Reading an antibody interface on a dehydratase subunit

The target is a putative beta-hydroxyacyl-[acyl-carrier-protein] dehydratase subunit: MTVPAVPVFENLVLGDIVAKVDLVLTRDDLVRYAGASGDMNPIHFNDAIAAAAGLPGVLAHGMLTAGIALQVIVDWVGDPSGVISYETRFTRPVVVDAVDGADLSIAAKIARIDSTTRTVRIDVTVMHKGQTVLGKTQAHLQFPGA

The starting binder is an antibody Fv: VH: QVQLQESGPGLVKPSETLSLTCTVSGFSVTAHELHWVRQAPGKGLEWLGVIDQFGGTAYNTPFTSRLTISVDTSKNQFSLKLSSVTAADTAVYYCARENDDAFDHWGQGTLVTVSS VL: EIVLTQSPDFQSVTPKEKVTITCRASQSVFKYVHWYQQKPDQSPKLLIKHASELVSGIPSRFSGSGSGTDFTLTINSLEAEDAATYYCQQSFRSIDTFGQGTKLEIK

Predicted complex (target, then binder):
């Protein structure tokens, strides 16, 4: 039986990949997100409307992709209360095929450590078909005092 | 030697689109975040927006509907387009390179006047 | 939006005096504050990054301090060439902001 290790601030190393996740985003995921978020723009579930809008297909919600990236960090740290900020930029659409979905590759890296404030910046890369689909994606984490 | 240089028309008519290009040398536009900052005559610095090395953009809130920042990697340039300009958009426009979170190199600036 | 408020807006100073300029953020920006000098008709010039890191080539009379919400730029023994406008900037959030500026003039 394996218990997930909680990260210890003093053990963090600049440049380390702390999480790496591969997943398939599906049309079911987009429908579920549309219902939960209230973003019912039909480009996220209706092929005819996406095509009429000139899009290459049904697109994932940008906020869903951003939320998936944040979840990778939360799963690593174990306690979301330490996340003090999270920001992302949208770059490329993620076309979600009706049958095959969309493959996403997500990596989270320690990009800055501040020992004075006990804060860490985590940079996340999200890839689809060999290209980034988010721009600068960063979370700042506050670790508790020694 | 890192250099940035702004270019574009110095005079733009109201309601038209202001279009500027920043030509960079000594580094690749794909290696740094690249910013636009402006300064109205006699006023302080106003951050406009950024394009990052992934192509992601962020724009200052008042400009989200009017501002587009883009990059042309083949020319090692990045650009600003500001639509529907008014006299309030008269300013010196700077491009700047971000390195290690700070703007370590700036262009010389170009004055754009919005006038009939 | 993170607002940076500088103080004072303007200061008339005598050479060789110690000058202190403050920058207050509306919320914590940790150490993500940078200081710039701008002389008339020139581009801004980076002096200090991450609150206290002196940039290579900047005279040692310039120093910075602070974290969280309160930051200070100090010129220890002002020289005539330091007459300029000084700006703080935060990079903690993707939408950067500048302070309104502090103008130093020589008496």
């Amino acid at each position: 039986m394996t218990v997930p290790a909680v990260p210890v601030f003093e053990n963090l190393v600049l440049g380390d990949i702390v999480a790496k996740v591969d997943l398939v985003l599906t049309r079911d995921d987009l429908v579920r997100y549309a219902g939960a978020s209230g973003d019912m723009n039909p480009i996220h579930f209706n092929d005819a409307i996406a095509a009429a809008a000139g899009l290459p297909g049904v697109l994932a919600h940008g906020m869903l992709t951003a939320g998936i990236a944040l979840q990778v960090i939360v799963d690593w740290v174990g306690d979301p209360s330490g996340v003090i900020s999270y920001e992302t930029r949208f770059t490329r659409p993620v076309v979600v095929d009706a049958v095959d979905g969309a493959d996403l590759s997500i990596a989270a890296k320690i990009a800055r450590i501040d020992s004075t404030t006990r804060t860490v910046r985590i940079d996340v890369t999200v890839m689809h078909k060999g290209q980034t689909v988010l721009g600068k994606t960063q979370a700042h984490l506050q670790f508790p005092g020694a | 030697q890192v250099q940035l240089q702004e270019s574009g028309p110095g005079l733009v008519k109201p309601s038209e689109t202001l279009s500027l290009t920043c030509t960079v040398s000594g580094f690749s536009v794909t290696a740094h975040e690249l910013h636009w900052v402006r300064q109205a005559p006699g006023k302080g610095l106003e951050w406009l927006g950024v394009i990052d090395q992934f192509g992601g953009t962020a724009y200052n809130t008042p400009f989200t509907s009017r501002l587009t920042i883009s990059v042309d990697t083949s020319k090692n340039q990045f650009s600003l387009k500001l639509s529907s300009v008014t006299a309030a958009d008269t300013a010196v426009y700077y491009c700047a390179r971000e390195n290690d979170d700070a703007f370590d190199h700036w262009g010389q600036g170009t004055l754009v006047t919005v006038s009939s | 939006e993170i607002v940076l408020t500088q103080s004072p807006d303007f200061q008339s100073v005598t050479p060789k005096e110690k000058v202190t300029i403050t920058c207050r953020a509306s919320q914590s920006v940790f150490k993500y504050v940078h200081w710039y000098q701008q002389k008339p008709d020139q581009s801004p010039k980076l002096l200090i990054k991450h609150a206290s890191e002196l940039v290579s080539g900047i005279p040692s009379r310039f120093s910075g301090s602070g974290s969280g919400t309160d930051f200070t730029l100090t010129i220890n023994s002002l020289e005539a060439e330091d007459a300029a406008t000084y700006y703080c900037q935060q990079s903690f959030r993707s939408i950067d902001t500048f302070g309104q500026g502090t103008k130093l003039e020589i008496k």

Every structure and outcome here comes from prediction, not experiment. Binder residues are marked heavy or light, unmarked residues belong to the target, and numbering runs sequentially along each chain.

The site lies mostly on beta strands. At the start, heavy E33, D52 and D101 form salt bridges among the target's R89, R121 and K136, while light-chain aromatics rest against target I84, S85, R112 and H140. Each step makes substitutions in the working design, the best one so far.

Q: Heavy T57 grazes R89, and light R93 rests against E87. What verdict would you give heavy T57D/light R93K?

A: Strongly unfavourable; predicted binding falls sharply. No reliable pose emerges, so contacts cannot tell us which substitution is responsible.

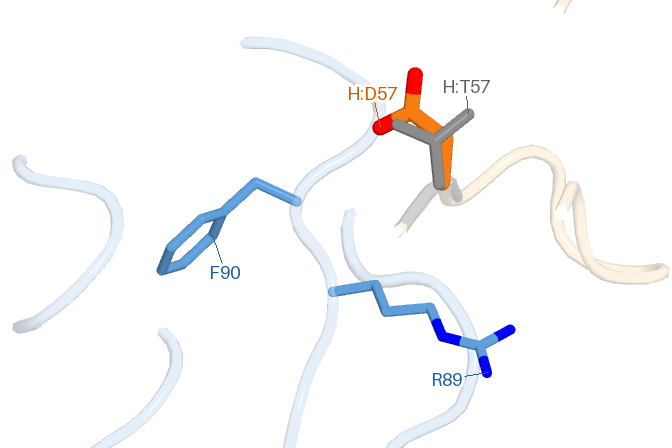
Heavy T57D is overlaid on the earlier pose, with the old side chain gray, the new one orange, and target R89 and F90 blue. The close-ups each come from a single predicted structure, whose polar contacts are dashed; some don't hold up in repeat predictions, and the text doesn't count them.

Q: Heavy D52 forms a salt bridge with R89 and a hydrogen bond to the K136 backbone, while light H50 leans on R112. Does heavy D52Q/light H50Y bind more tightly or more loosely?

A: Far more loosely, the prediction says, with no dependable pose. Glutamine lacks the charge that pairs with R89, a plausible cost, though the larger tyrosine may contribute.

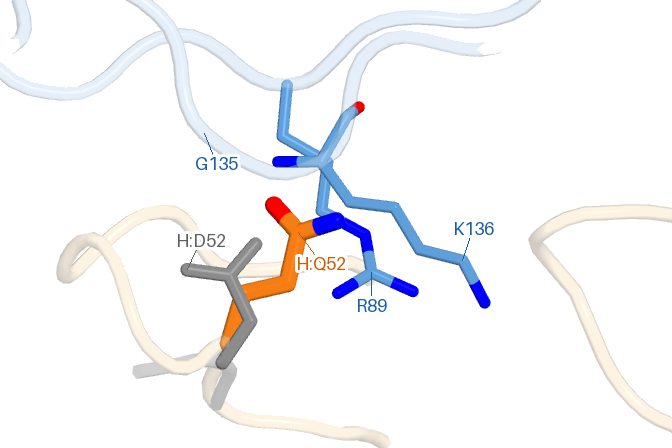
Heavy D52Q is overlaid on the earlier pose beside target R89, G135 and K136.

Q: Light E53 skims R112, and light R93 lies against E87. What happens with light E53R/R93Y?

A: Predicted binding deteriorates badly, and the pose is uncertain. Replacing an acid with arginine beside R112 may introduce repulsion.

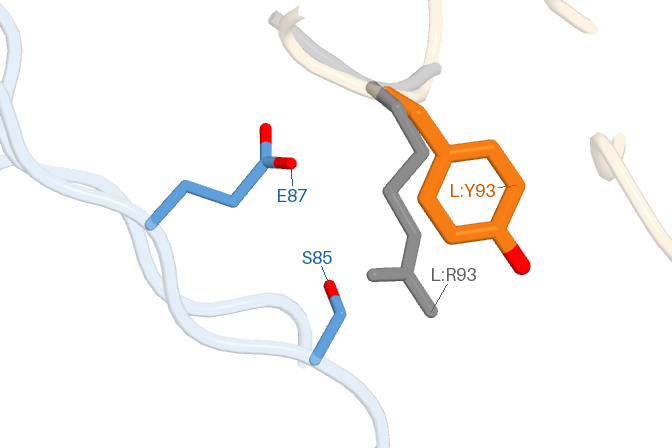
Light R93Y is overlaid on the earlier pose near target S85 and E87.

Q: Heavy F54 covers T132, G135 and K136, while light F30 contacts I84 and T119. What is your verdict on heavy F54E/light F30L?

A: Favourable; predicted binding goes up, and this becomes the working design. Heavy E54 keeps T132 and adds a backbone hydrogen bond with R92, while light L30 meets H140. Elsewhere, light K31 gains a salt bridge with D114, and light R93 a backbone hydrogen bond with K136. Shedding two rings may let the loops settle better, though neither substitution is tested alone.

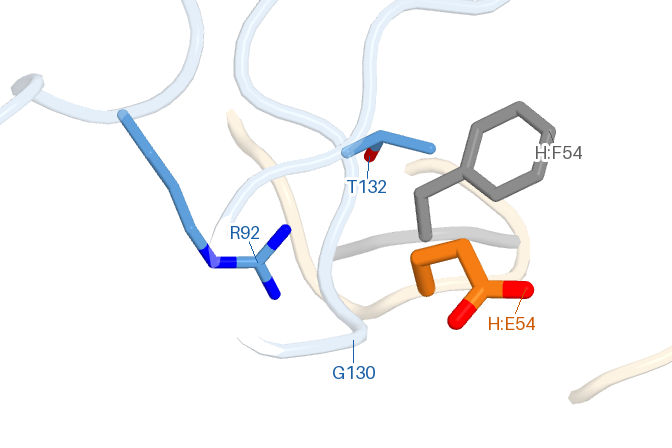
Heavy F54E appears in the new pose with target R92, G130 and T132.

Q: Heavy G56 brushes T91 and R92. Light Y32 contacts R112 and H140, hydrogen bonding to the latter. Is binding tighter or looser with heavy G56P/light Y32R?

A: Much looser in the prediction, with no trustworthy pose. Proline may strain the heavy loop, while arginine removes an aromatic contact and could repel R112.

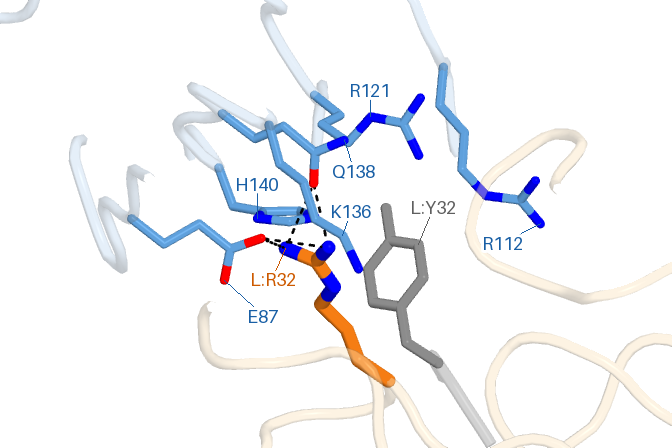
Light Y32R is shown with target E87, R112, K136 and H140.

Q: Heavy G56 still skirts T91 and R92, and light F92 sits against S85 and H140. What happens with heavy G56A/light F92E?

A: Binding is expected to deteriorate. The binder adopts a different pose, with heavy A56 against G135 and K136, and light E92 making a backbone hydrogen bond with R112. The added methyl group or the new charge may disfavour the previous arrangement.

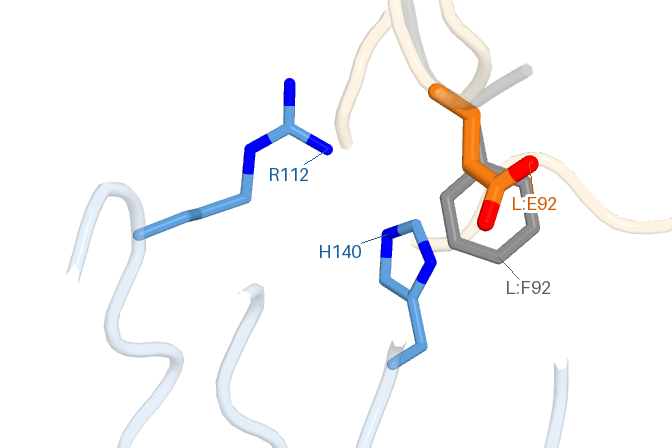
Light F92E appears in the new pose with target R112 and H140.

Q: Light F92 contacts S85 and H140. Light S94 rests on R89 and makes backbone hydrogen bonds with E87 and R89. How would you judge light F92L/S94A?

A: Favourably; computed binding rises, and both substitutions carry forward. Light A94 keeps both backbone bonds, so these need no serine hydroxyl. Light L92 only grazes S85, E87 and H140, and light Y32 loses its packing against R112. The contacts do not explain the gain.

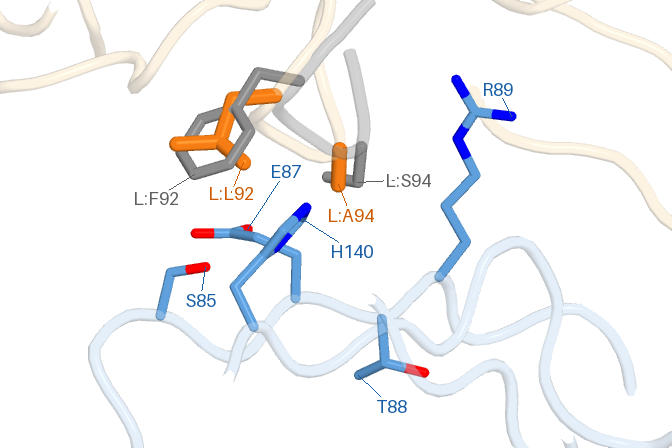
Light F92L/S94A is shown with target S85, E87, R89 and H140.

Q: Heavy E54 touches T132 and has a backbone hydrogen bond with R92, while light L30 now contacts I84 and H140. Does heavy E54Y/light L30F tighten or loosen binding?

A: It loosens predicted binding. Yet heavy Y54 keeps the old contacts and adds M127, and light F30 adds S85. Heavy D52 also gains a hydrogen bond to T132, and light Y32 regains R112. Extra contacts evidently need not mean a better fit; a ring may be too bulky at one or both positions.

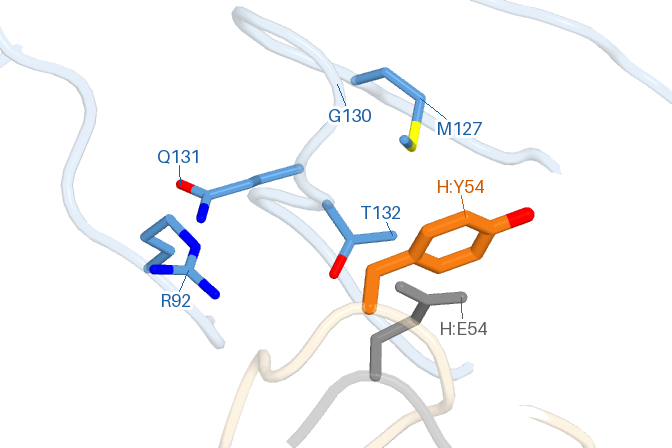
Heavy E54Y is shown with target R92, M127 and T132.

Q: Heavy T57 lightly touches F90 and T91, and light R93 lies against E87 in a salt bridge. What happens with heavy T57A/light R93F?

A: Binding is predicted to improve, giving a new working design. Heavy A57 stays peripheral, and light F93 rests against E87 without the charge pairing. Light D96 also loses a salt bridge with K136. Burying charges costs favourable interactions with water, so a ring may serve better here, although the alanine could share the credit.

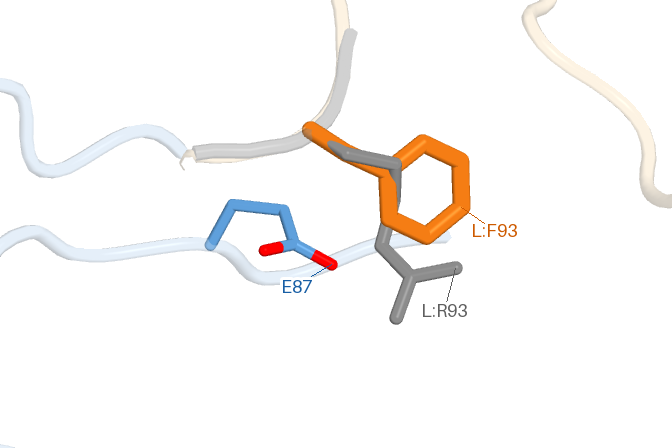
Light R93F is shown beside target E87.

Q: Light K31 now only grazes D114, and light L92 skims S85, E87, K136 and H140. What verdict does light K31V/L92K earn?

A: Neutral; predicted binding is about flat, and the working design stays. Light K92 bridges to E87, hydrogen bonds to S85 and contacts H140, while light V31 brushes R112. Other contacts form too, but losses may offset them: heavy D100 loses its salt bridge with R112, light L30 its packing against I84, and light A94 its backbone bond with E87.

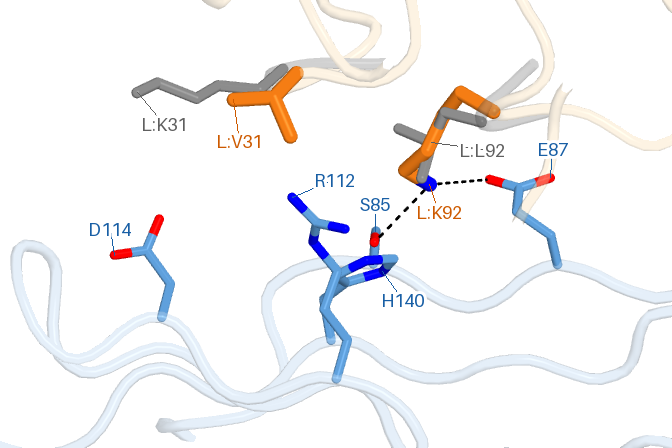
Light K31V/L92K is shown with target S85, E87, R112, D114 and H140.

Q: Light Y32 rests against H140 and hydrogen bonds to it, while light S91 has a backbone hydrogen bond with K136. Does light Y32R/S91K bind more tightly or more loosely?

A: Far more loosely, as modelled. Light R32 keeps touching H140 and bridges to E87, but both new positive charges sit near K136, suggesting repulsion. The pose shifts, and despite new heavy-chain salt bridges, heavy D101 loses its bridge to R121, heavy V50 its packing against R89, and light F93 its packing against E87.

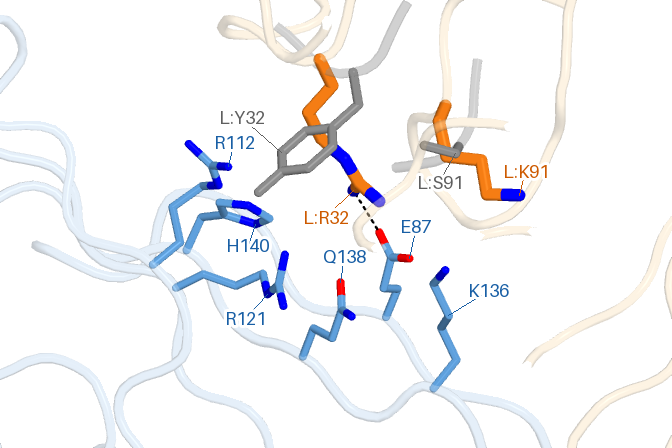
Light Y32R/S91K is shown with target E87, R121, K136 and H140.

Q: Light E53 now forms a salt bridge with R112, and light F93 leans on E87. What happens with light E53I/F93Y?

A: Predicted binding stays roughly level, so neither substitution is kept. Light I53 makes no lasting contact, light Y93 still meets E87, and light K31 regains its bridge to D114. Tyrosine seems tolerated here, which points toward light E53R as the problem in the earlier light E53R/R93Y pair, though the surrounding design has changed.

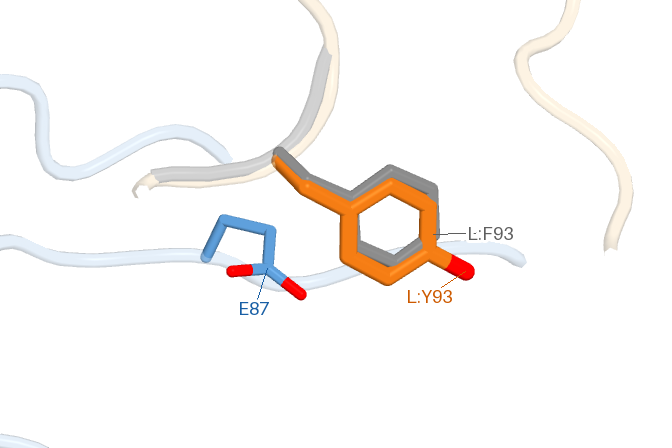
Light F93Y is shown beside target E87.

Q: Heavy D52 now just brushes T91 and G135, and heavy G55 skims R92. What is your verdict on heavy D52F/G55Q?

A: Strongly unfavourable; computed binding drops steeply, with no reliable pose. The faint original contacts do not account for this. Larger side chains may crowd the interface or distort the loop.

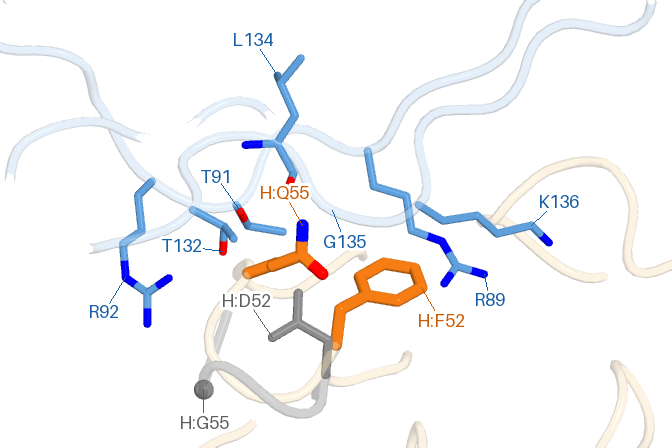
Heavy D52F/G55Q is overlaid on the earlier pose near target R89, T91, R92 and G135.

Q: Heavy D100 forms a salt bridge with R112, and heavy D101 with R121. Is binding tighter or looser with heavy D100E/D101S?

A: Much looser, by prediction, and the pose is unresolved. Serine cannot replace the charge facing R121, and glutamate's extra length may misplace the one facing R112.

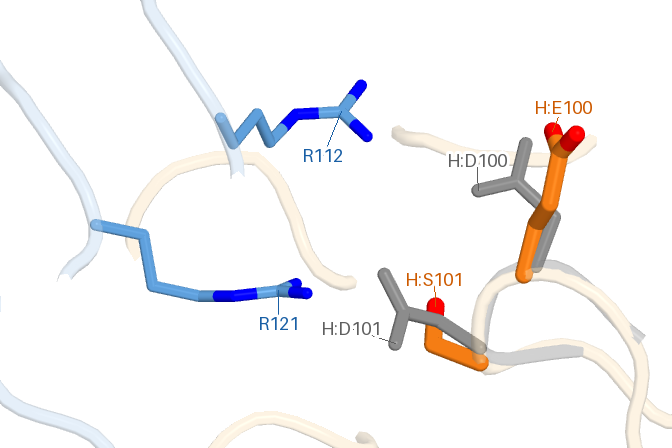
Heavy D100E/D101S is overlaid on the earlier pose with target R112 and R121.

The best design overall carries heavy F54E/T57A and light F30L/F92L/R93F/S94A: VH: QVQLQESGPGLVKPSETLSLTCTVSGFSVTAHELHWVRQAPGKGLEWLGVIDQEGGAAYNTPFTSRLTISVDTSKNQFSLKLSSVTAADTAVYYCARENDDAFDHWGQGTLVTVSS VL: EIVLTQSPDFQSVTPKEKVTITCRASQSVLKYVHWYQQKPDQSPKLLIKHASELVSGIPSRFSGSGSGTDFTLTINSLEAEDAATYYCQQSLFAIDTFGQGTKLEIK

It is predicted to bind far better than the start, with a confidently modelled interface.

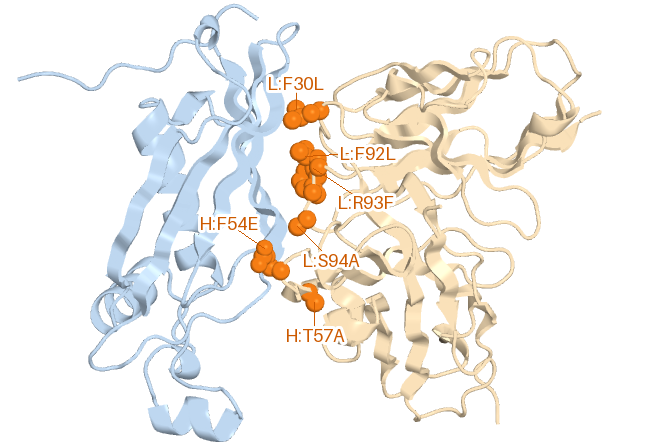
The final complex shows the target in pale blue, the binder in pale orange, and side chains that differ from the start as orange spheres.

The predictions favour a binder that meets this target's arginines with acids: heavy E33 and light D96 at R89, heavy D100 at R112, and heavy D101 at R121. Light E53 also pairs with R112 but appears dispensable. Around these charges, small hydrophobic heavy V50 and A58 contact R89, light H50 meets R112, and light Y32 offers H140 a ring and a hydrogen bond. Small residues at light 91 and 94 supply backbone bonds.

With the caution that substitutions come in pairs, the predictions also favour glutamate at heavy 54, alanine at heavy 57, leucine at light 30 and 92, and an aromatic at light 93. They argue against positive charge at light 32, 53 and 91, rings at both heavy 54 and light 30, enlarging heavy D52, G55 or G56, and disturbing the aspartates at heavy 100 and 101.